# Substitutions in a nanobody directed at a phosphohistidine phosphatase

The target was a phosphohistidine phosphatase from Verrucomicrobiota.

Target sequence: MTRRLIVMRHAESSWDSSMGSDHERTLNERGRKDAPRVGAALVQKGWIPELVLSSDAQRTSETFAGLSESFPGKVEARFLSSFYLAGPRAAEEEVVHLEGTVSCVLLLGHNPGWESLVEALSGEKVVMKPATAALLTLELDDWQGAMQAGKWKLEDVICPRET

Starting nanobody: EVQLVESGGGVVQPGGSLRLSCAASGFTSNNYRSYWYRQAAGIERELIAIIGWYGTINYVDSVKGRFTISRDNSENTMYLQMNSLRAEDTGLYYCARRELIPLGPGRWLIAQSHWGQGTLVTVSS

The predicted pose of the binder on its target:
Amino acid sequence: MTRRLIVMRHAESSWDSSMGSDHERTLNERGRKDAPRVGAALVQKGWIPELVLSSDAQRTSETFAGLSESFPGKVEARFLSSFYLAGPRAAEEEVVHLEGTVSCVLLLGHNPGWESLVEALSGEKVVMKPATAALLTLELDDWQGAMQAGKWKLEDVICPRET
Amino acid sequence: EVQLVESGGGVVQPGGSLRLSCAASGFTSNNYRSYWYRQAAGIERELIAIIGWYGTINYVDSVKGRFTISRDNSENTMYLQMNSLRAEDTGLYYCARRELIPLGPGRWLIAQSHWGQGTLVTVSS
């Protein structure tokens, strides 16, 4: 069965949050515009996630809100403290438990861990600017075998336009 | 149970204006997104405008600056003001909503869209 992973970095955030902590930093104006654009691009390419596994930071939650605006079907979202500023190990611990009925999953997190995740999965280095999504495929029957270093094929990279 | 009813469609000349309404009833939550779509004959339904959960408004490029989405929460009604209408704006206009449903701590479901029946807009010279 073809499994699809979308590895996405949160959209551009405010540097000096009036909310106080890093965990509470919000998107800036560019981030709020870019997140829906990436969502629309995913829909256009037919890469619609059934499940989103996201960090629980404010900026990833806001990215999800924009990202999912145009998704046509039902979408479950899980906001995980384990993804906050995390890397490949946190992603592995969640992905290997996914049910066999799930075919397309979006992992929403932070750099540098998410760049390391794309490299661990595909063997390819991708510079992930804010709101960048890497689109990966693997022929895989059971998600327990998902963490096969270098075996995921990098099919595409979606990067919102720069001014 | 839940119902969305569009109104305000009609025949208008190019350059004209129309205001569409979408009245909602039977919804149990204030936690939802609101949408306008349109569909020209033989073409897939096109998303044209969104009001997000926090009131953030987005438009597709083809209507930006000409169409304005708004809502009146006291009347549970959403509007689409359409100005500078063009022949390519002809189509069936739908409003839609999607609720955000809590499944548990940190878990949410974005539900399937609820659709209205549509209101026809014809722009002809």

Every structure and effect reported here came from computing and rating a modelled interface, and none was measured.

## The CDR loops against the target's helix and strand

The first variant combined W53L in CDR2 with S113R in CDR3 (numbered sequentially along the chain), and its predicted affinity was far higher than the starting design's. Leucine lay against target A65, as tryptophan had. Whereas serine had lacked a steady partner, arginine hydrogen-bonded to the backbone of target E69 and F71. These bonds plausibly explained the gain, although neither substitution was tested alone. The variant became the incumbent, the best design so far and the basis for further substitutions.

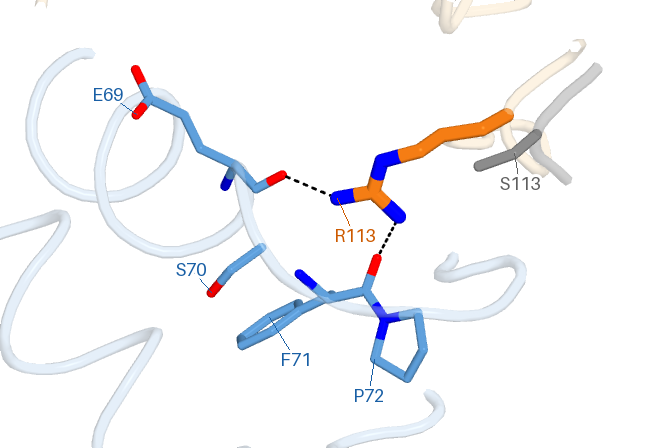
S113R beside target E69, S70, F71 and P72, with the old side chain gray, the new one orange and target residues blue. Throughout, dashed lines are the polar contacts of just the one model drawn; the text goes by what most predictions agree on, which may be fewer bonds.

I110L, in CDR3, left predicted affinity essentially unchanged and was not kept. Leucine lost the packing against target F64 but retained both packing and a backbone hydrogen bond with V75 in the target's strand, suggesting some tolerance for a similar hydrophobic shape.

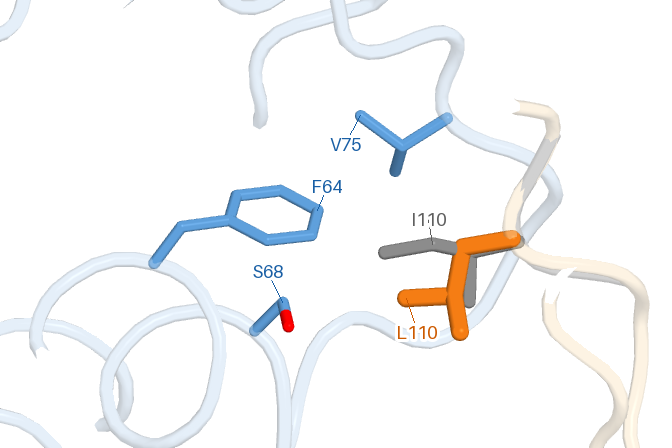
I110L with target F64, S68 and V75.

A variant carrying W108I and L109I in CDR3 scored below the incumbent. Binder I108 preserved the contacts with target A77 and F79, and I109 packed more firmly against target K74 and E76, while binder Q112 lost its contact with that lysine. The contacts did not clearly explain the decline.

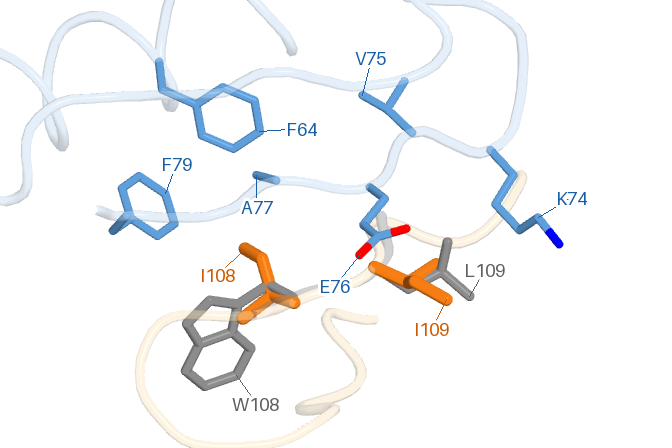
W108I and L109I alongside target F64, K74 to A77, and F79.

Predicted affinity decreased when Y54G in CDR2 accompanied I110L. Tyrosine had covered E62 and A65 on the target's helix, where glycine made no lasting contact. Binder L110 kept the backbone bond to target V75. Since I110L alone had been neutral, removal of the tyrosine ring was the likelier cause.

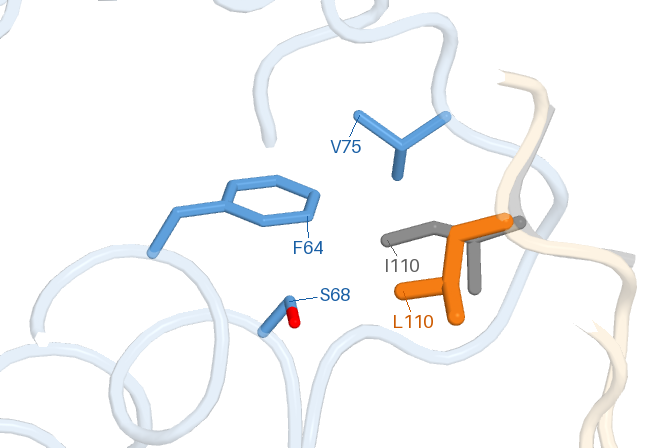
I110L in the double variant, near target F64, S68 and V75.

With R33I in CDR1 and A111S in CDR3, predicted affinity increased, and both entered the incumbent. Arginine's hydrogen bonds to target A65 and S68 disappeared, leaving isoleucine against target E69, while S111 only grazed target G73 and K74. Isoleucine may have been cheaper to bury than a charged group, but the contacts offered no evident reason for the gain, and neither substitution could be credited separately.

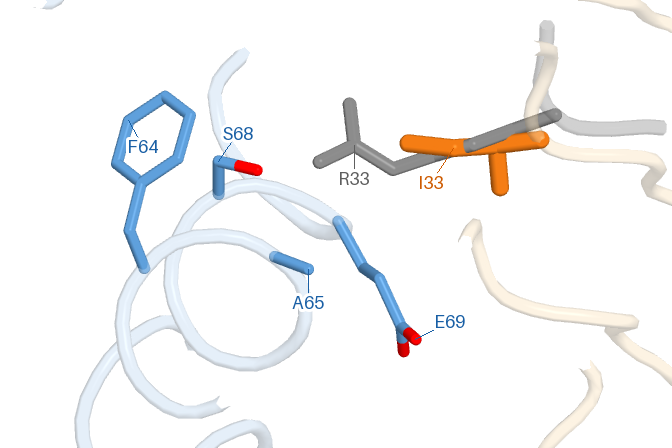
R33I facing target F64, A65, S68 and E69.

## Contacts around the target's connecting loop

The pairing of T56E in CDR2 with I110Y scored far below the incumbent. Threonine had rested on target R32 and isoleucine on target F64, but the variant could not be placed reliably on the target. Crowding by the larger tyrosine was one possibility, and a contribution from the glutamate could not be excluded.

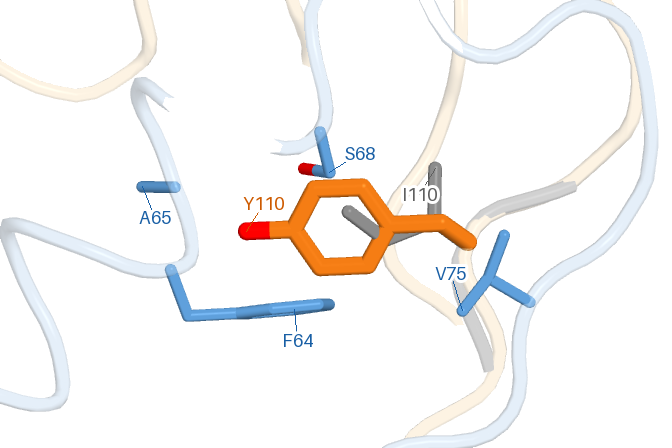
I110Y with target F64, A65, S68 and V75.

L53V together with R113Y lowered predicted affinity. The shorter valine scarcely reached target A65, and tyrosine leaned on P72 in the target's loop instead of bonding to the backbone of target E69 and F71. Either loss could have mattered, as arginine can donate hydrogen bonds to several carbonyls in a way tyrosine cannot.

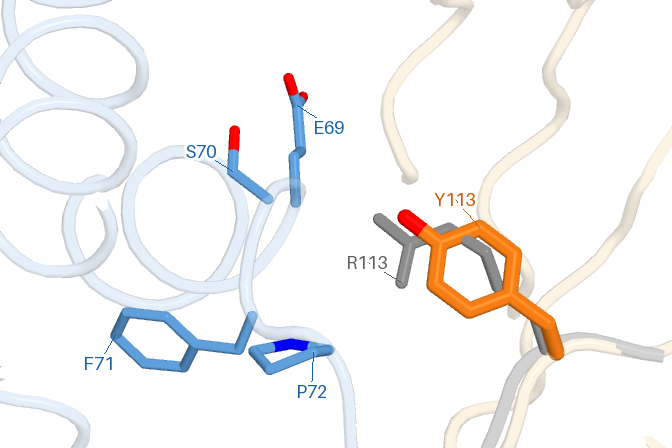
R113Y next to target E69 through P72.

On its own, I110N caused a large decrease in predicted affinity. Asparagine kept the backbone bond to target V75 and added a hydrogen bond to target S68, but gave up packing against target F64. Binder R98 also lost its bond to target G73. A polar amide was apparently a poor exchange for a hydrophobic side chain here.

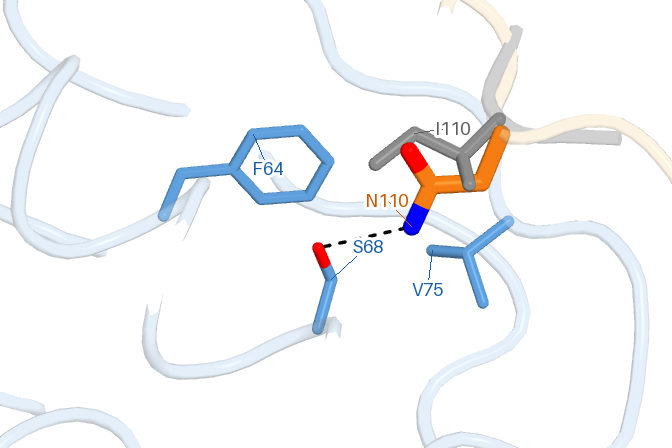
I110N among target F64, S68 and V75.

The single CDR3 substitution R98L scored far below the incumbent. Arginine had hydrogen-bonded to the backbone of target S68, E69, F71 and G73, where the helix runs into the loop, and no dependable pose emerged with leucine. The exposed carbonyls at a helix end suit a positively charged donor, so R98 probably served as an anchor.

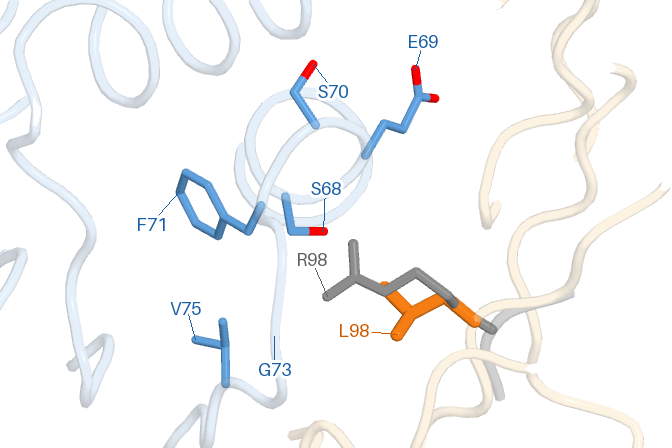
R98L, laid onto the earlier design's pose, with target S68 to F71, G73 and V75.

## CDR2 and the flanks of the interface

Predicted affinity was much lower for the CDR2 pair I50Y and Y54G. Isoleucine had packed against target E69, whereas Y50 merely brushed target R32, P36 and G66, and glycine again forfeited target E62 and A65. Binder T56 and N58 gained contacts, but I33 and Y35 lost theirs with target E69, and R98 lost its bond to target F71. The pair thus appeared to disturb the fit along the helix.

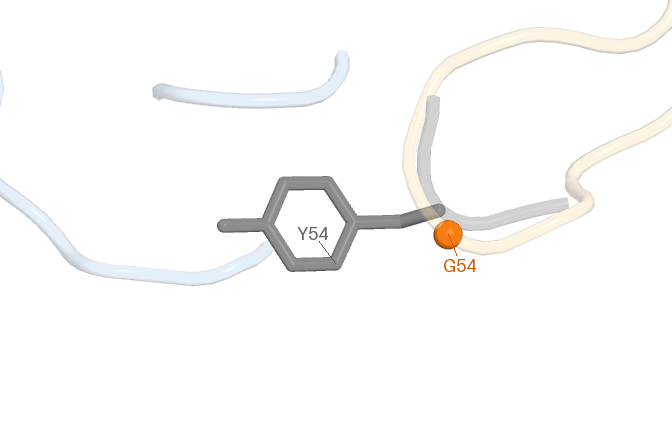
Y54G, with the old binder laid onto the new pose and no target residue near enough to draw.

Combining L53F with R107Y in CDR3 decreased predicted affinity sharply. Phenylalanine made only marginal contact with target A65. Tyrosine packed against and hydrogen-bonded to target R78, removing a close pairing of like charges but also the salt bridge to target E76. That bridge, the leucine's fit, or both may have outweighed the new contacts.

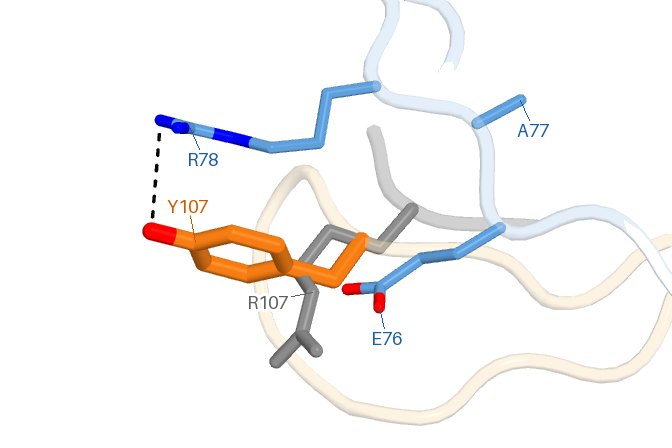
R107Y beside target E76, A77 and R78.

The variant bearing L103H and I110E, both in CDR3, scored far below the incumbent. Histidine lost leucine's contact with target E76, and glutamate lay against target K74, without the packing on target F64 or the backbone bond to V75. The pose shifted, drawing binder L53 and Y54 off target A65. The cost of burying a charge at position 110 could have driven this rearrangement, although its effect was not isolated.

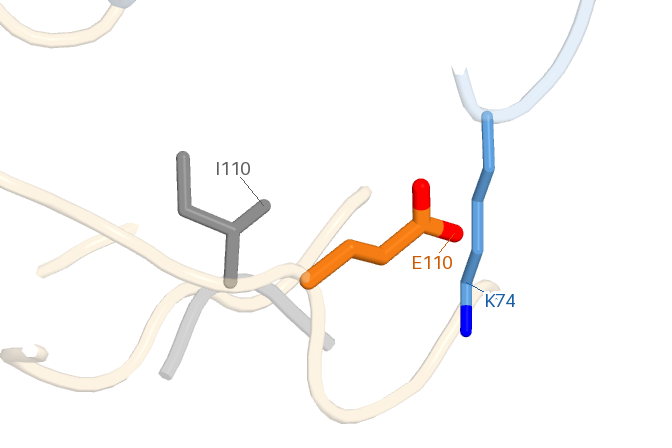
I110E near target K74, with the old binder laid onto the new pose.

I33L in CDR1 with Q112I in CDR3 gave a much lower predicted affinity. Leucine failed to hold target E69, and binder Y54 lost target A65, although R107 and I110 gained packing on the target's strand. Position 112 only skimmed target K74 before and after, which pointed tentatively to side-chain shape at position 33.

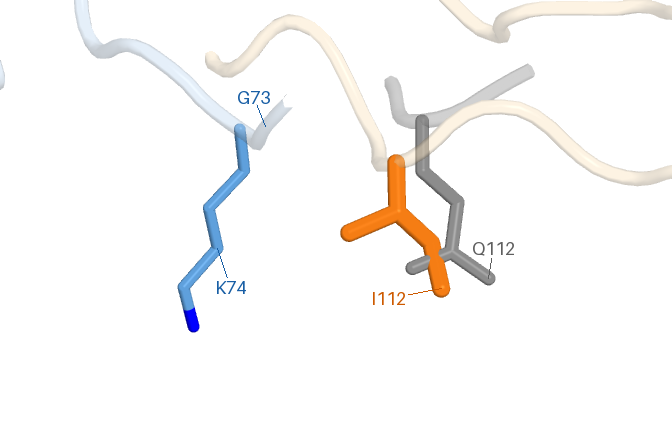
Q112I with target G73 and K74.

When I33V was joined by G52E in CDR2, predicted affinity decreased greatly. Binder I33 had packed against target E69, with G52 just within reach of the same residue, and the variant yielded no trustworthy pose. Glutamate might have brought both bulk and repulsion to that acidic site, while valine might have offered less packing.

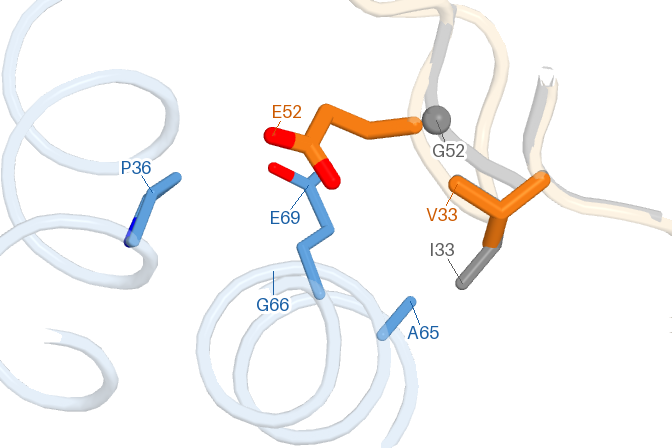
G52E and I33V, laid onto the earlier design's pose, with target P36, A65, G66 and E69.

## CDR3 along the target's strand

Y54T plus I110V scored far below the incumbent. Valine maintained the packing on target F64 and the backbone bond to target V75, whereas threonine hardly reached target E62 and lost A65. The contacts implicated the missing ring, consistent with both Y54G variants, without clearing the smaller valine.

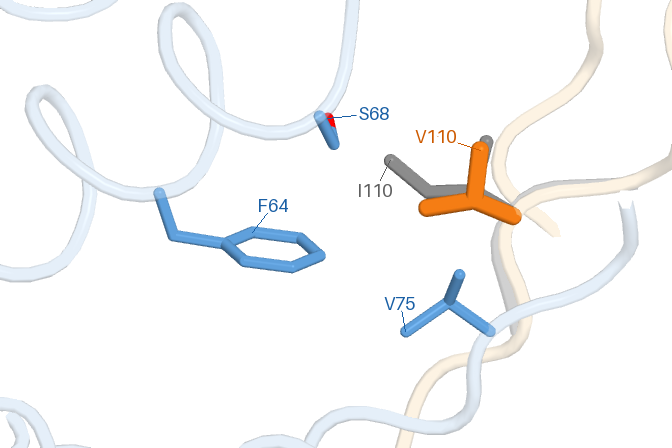
I110V against target F64, S68 and V75.

For L53K with G106R in CDR3, predicted affinity was far lower. Leucine had rested on target A65, and glycine had made a backbone hydrogen bond with target F79. The variant's placement was too uncertain to interpret, though a charge at the former site or lost flexibility at the latter could have been responsible.

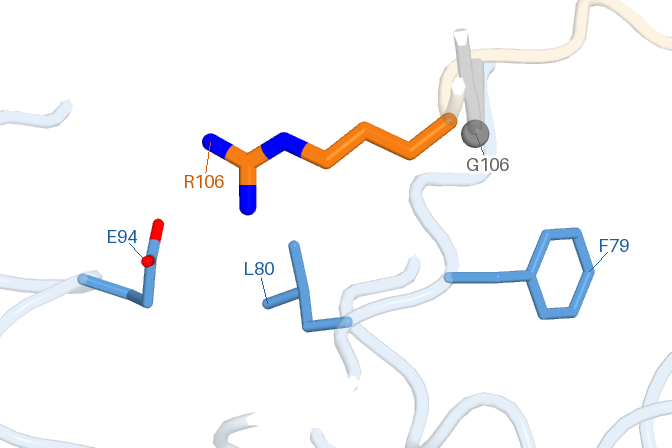
G106R near target F79, L80 and E94.

W108V alone increased predicted affinity and was carried into the incumbent. Like tryptophan, valine formed a backbone bond with target A77 and packed against target F79, and binder I110 regained packing on target V75. Valine's preference for extended backbones may have favored the strand pairing. Isoleucine shares that preference, so the earlier decline with W108I and L109I may have reflected position 109, isoleucine's extra bulk or the different background.

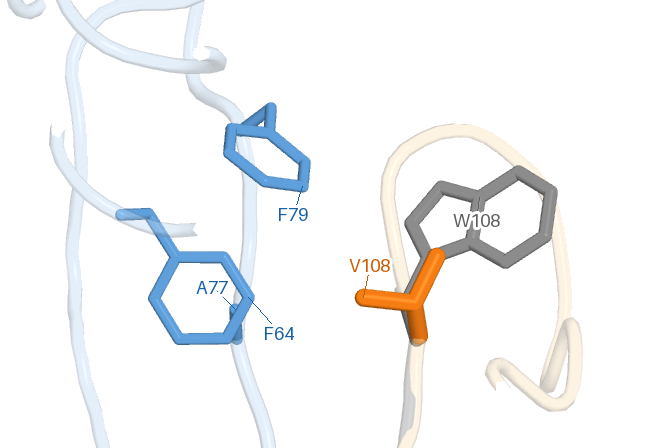
W108V with target F64, A77 and F79.

S111T, in CDR3, scored about level with the incumbent and was not adopted. Threonine, like serine, made only glancing contact with target G73 and K74, so its added methyl group seemed to have little to engage.

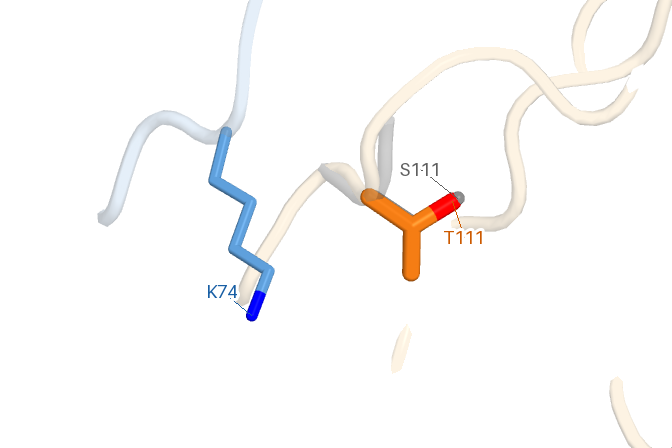
S111T beside target K74.

## The interface as a whole

The best design carried R33I, W53L, W108V, A111S and S113R. Its interface was modelled with confidence, and its predicted affinity was far higher than that of the start.

Final nanobody: EVQLVESGGGVVQPGGSLRLSCAASGFTSNNYISYWYRQAAGIERELIAIIGLYGTINYVDSVKGRFTISRDNSENTMYLQMNSLRAEDTGLYYCARRELIPLGPGRVLISQRHWGQGTLVTVSS

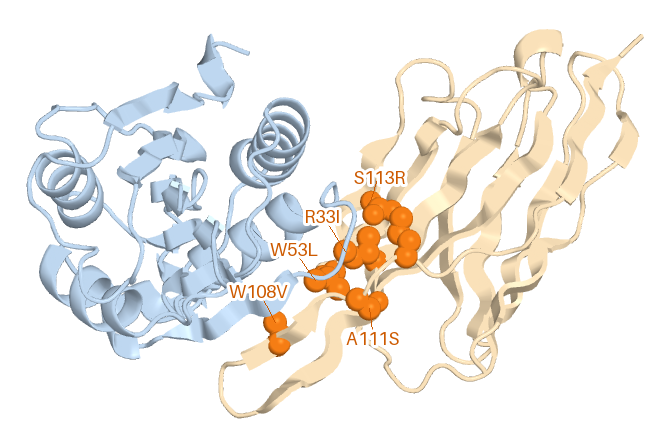
The final complex, with the target pale blue, the binder pale orange and side chains differing from the start as orange spheres.

The predictions favored a binder that engaged the target's backbone in two ways. Arginines at binder positions 98 and 113 bonded to the helix end and adjoining loop, with the evidence clearest for R98. Binder residues 106, 108 and 110 paired with the strand at target F79, A77 and V75. Along that stretch, valine was preferred to tryptophan at 108, isoleucine or leucine suited 110, and R107 supplied a salt bridge to target E76. Against the helix, the favored binder residues were aliphatic I33, I50 and L53, together with aromatic Y54, while peripheral position 111 accepted serine or threonine.

The clearest changes to avoid were replacing R98 with a hydrophobic residue and making position 110 polar. On the weaker evidence of paired substitutions, the predictions also disfavored shrinking Y54, placing charge or an aromatic ring at 110, and exchanging binder G52 or G106 for large charged residues.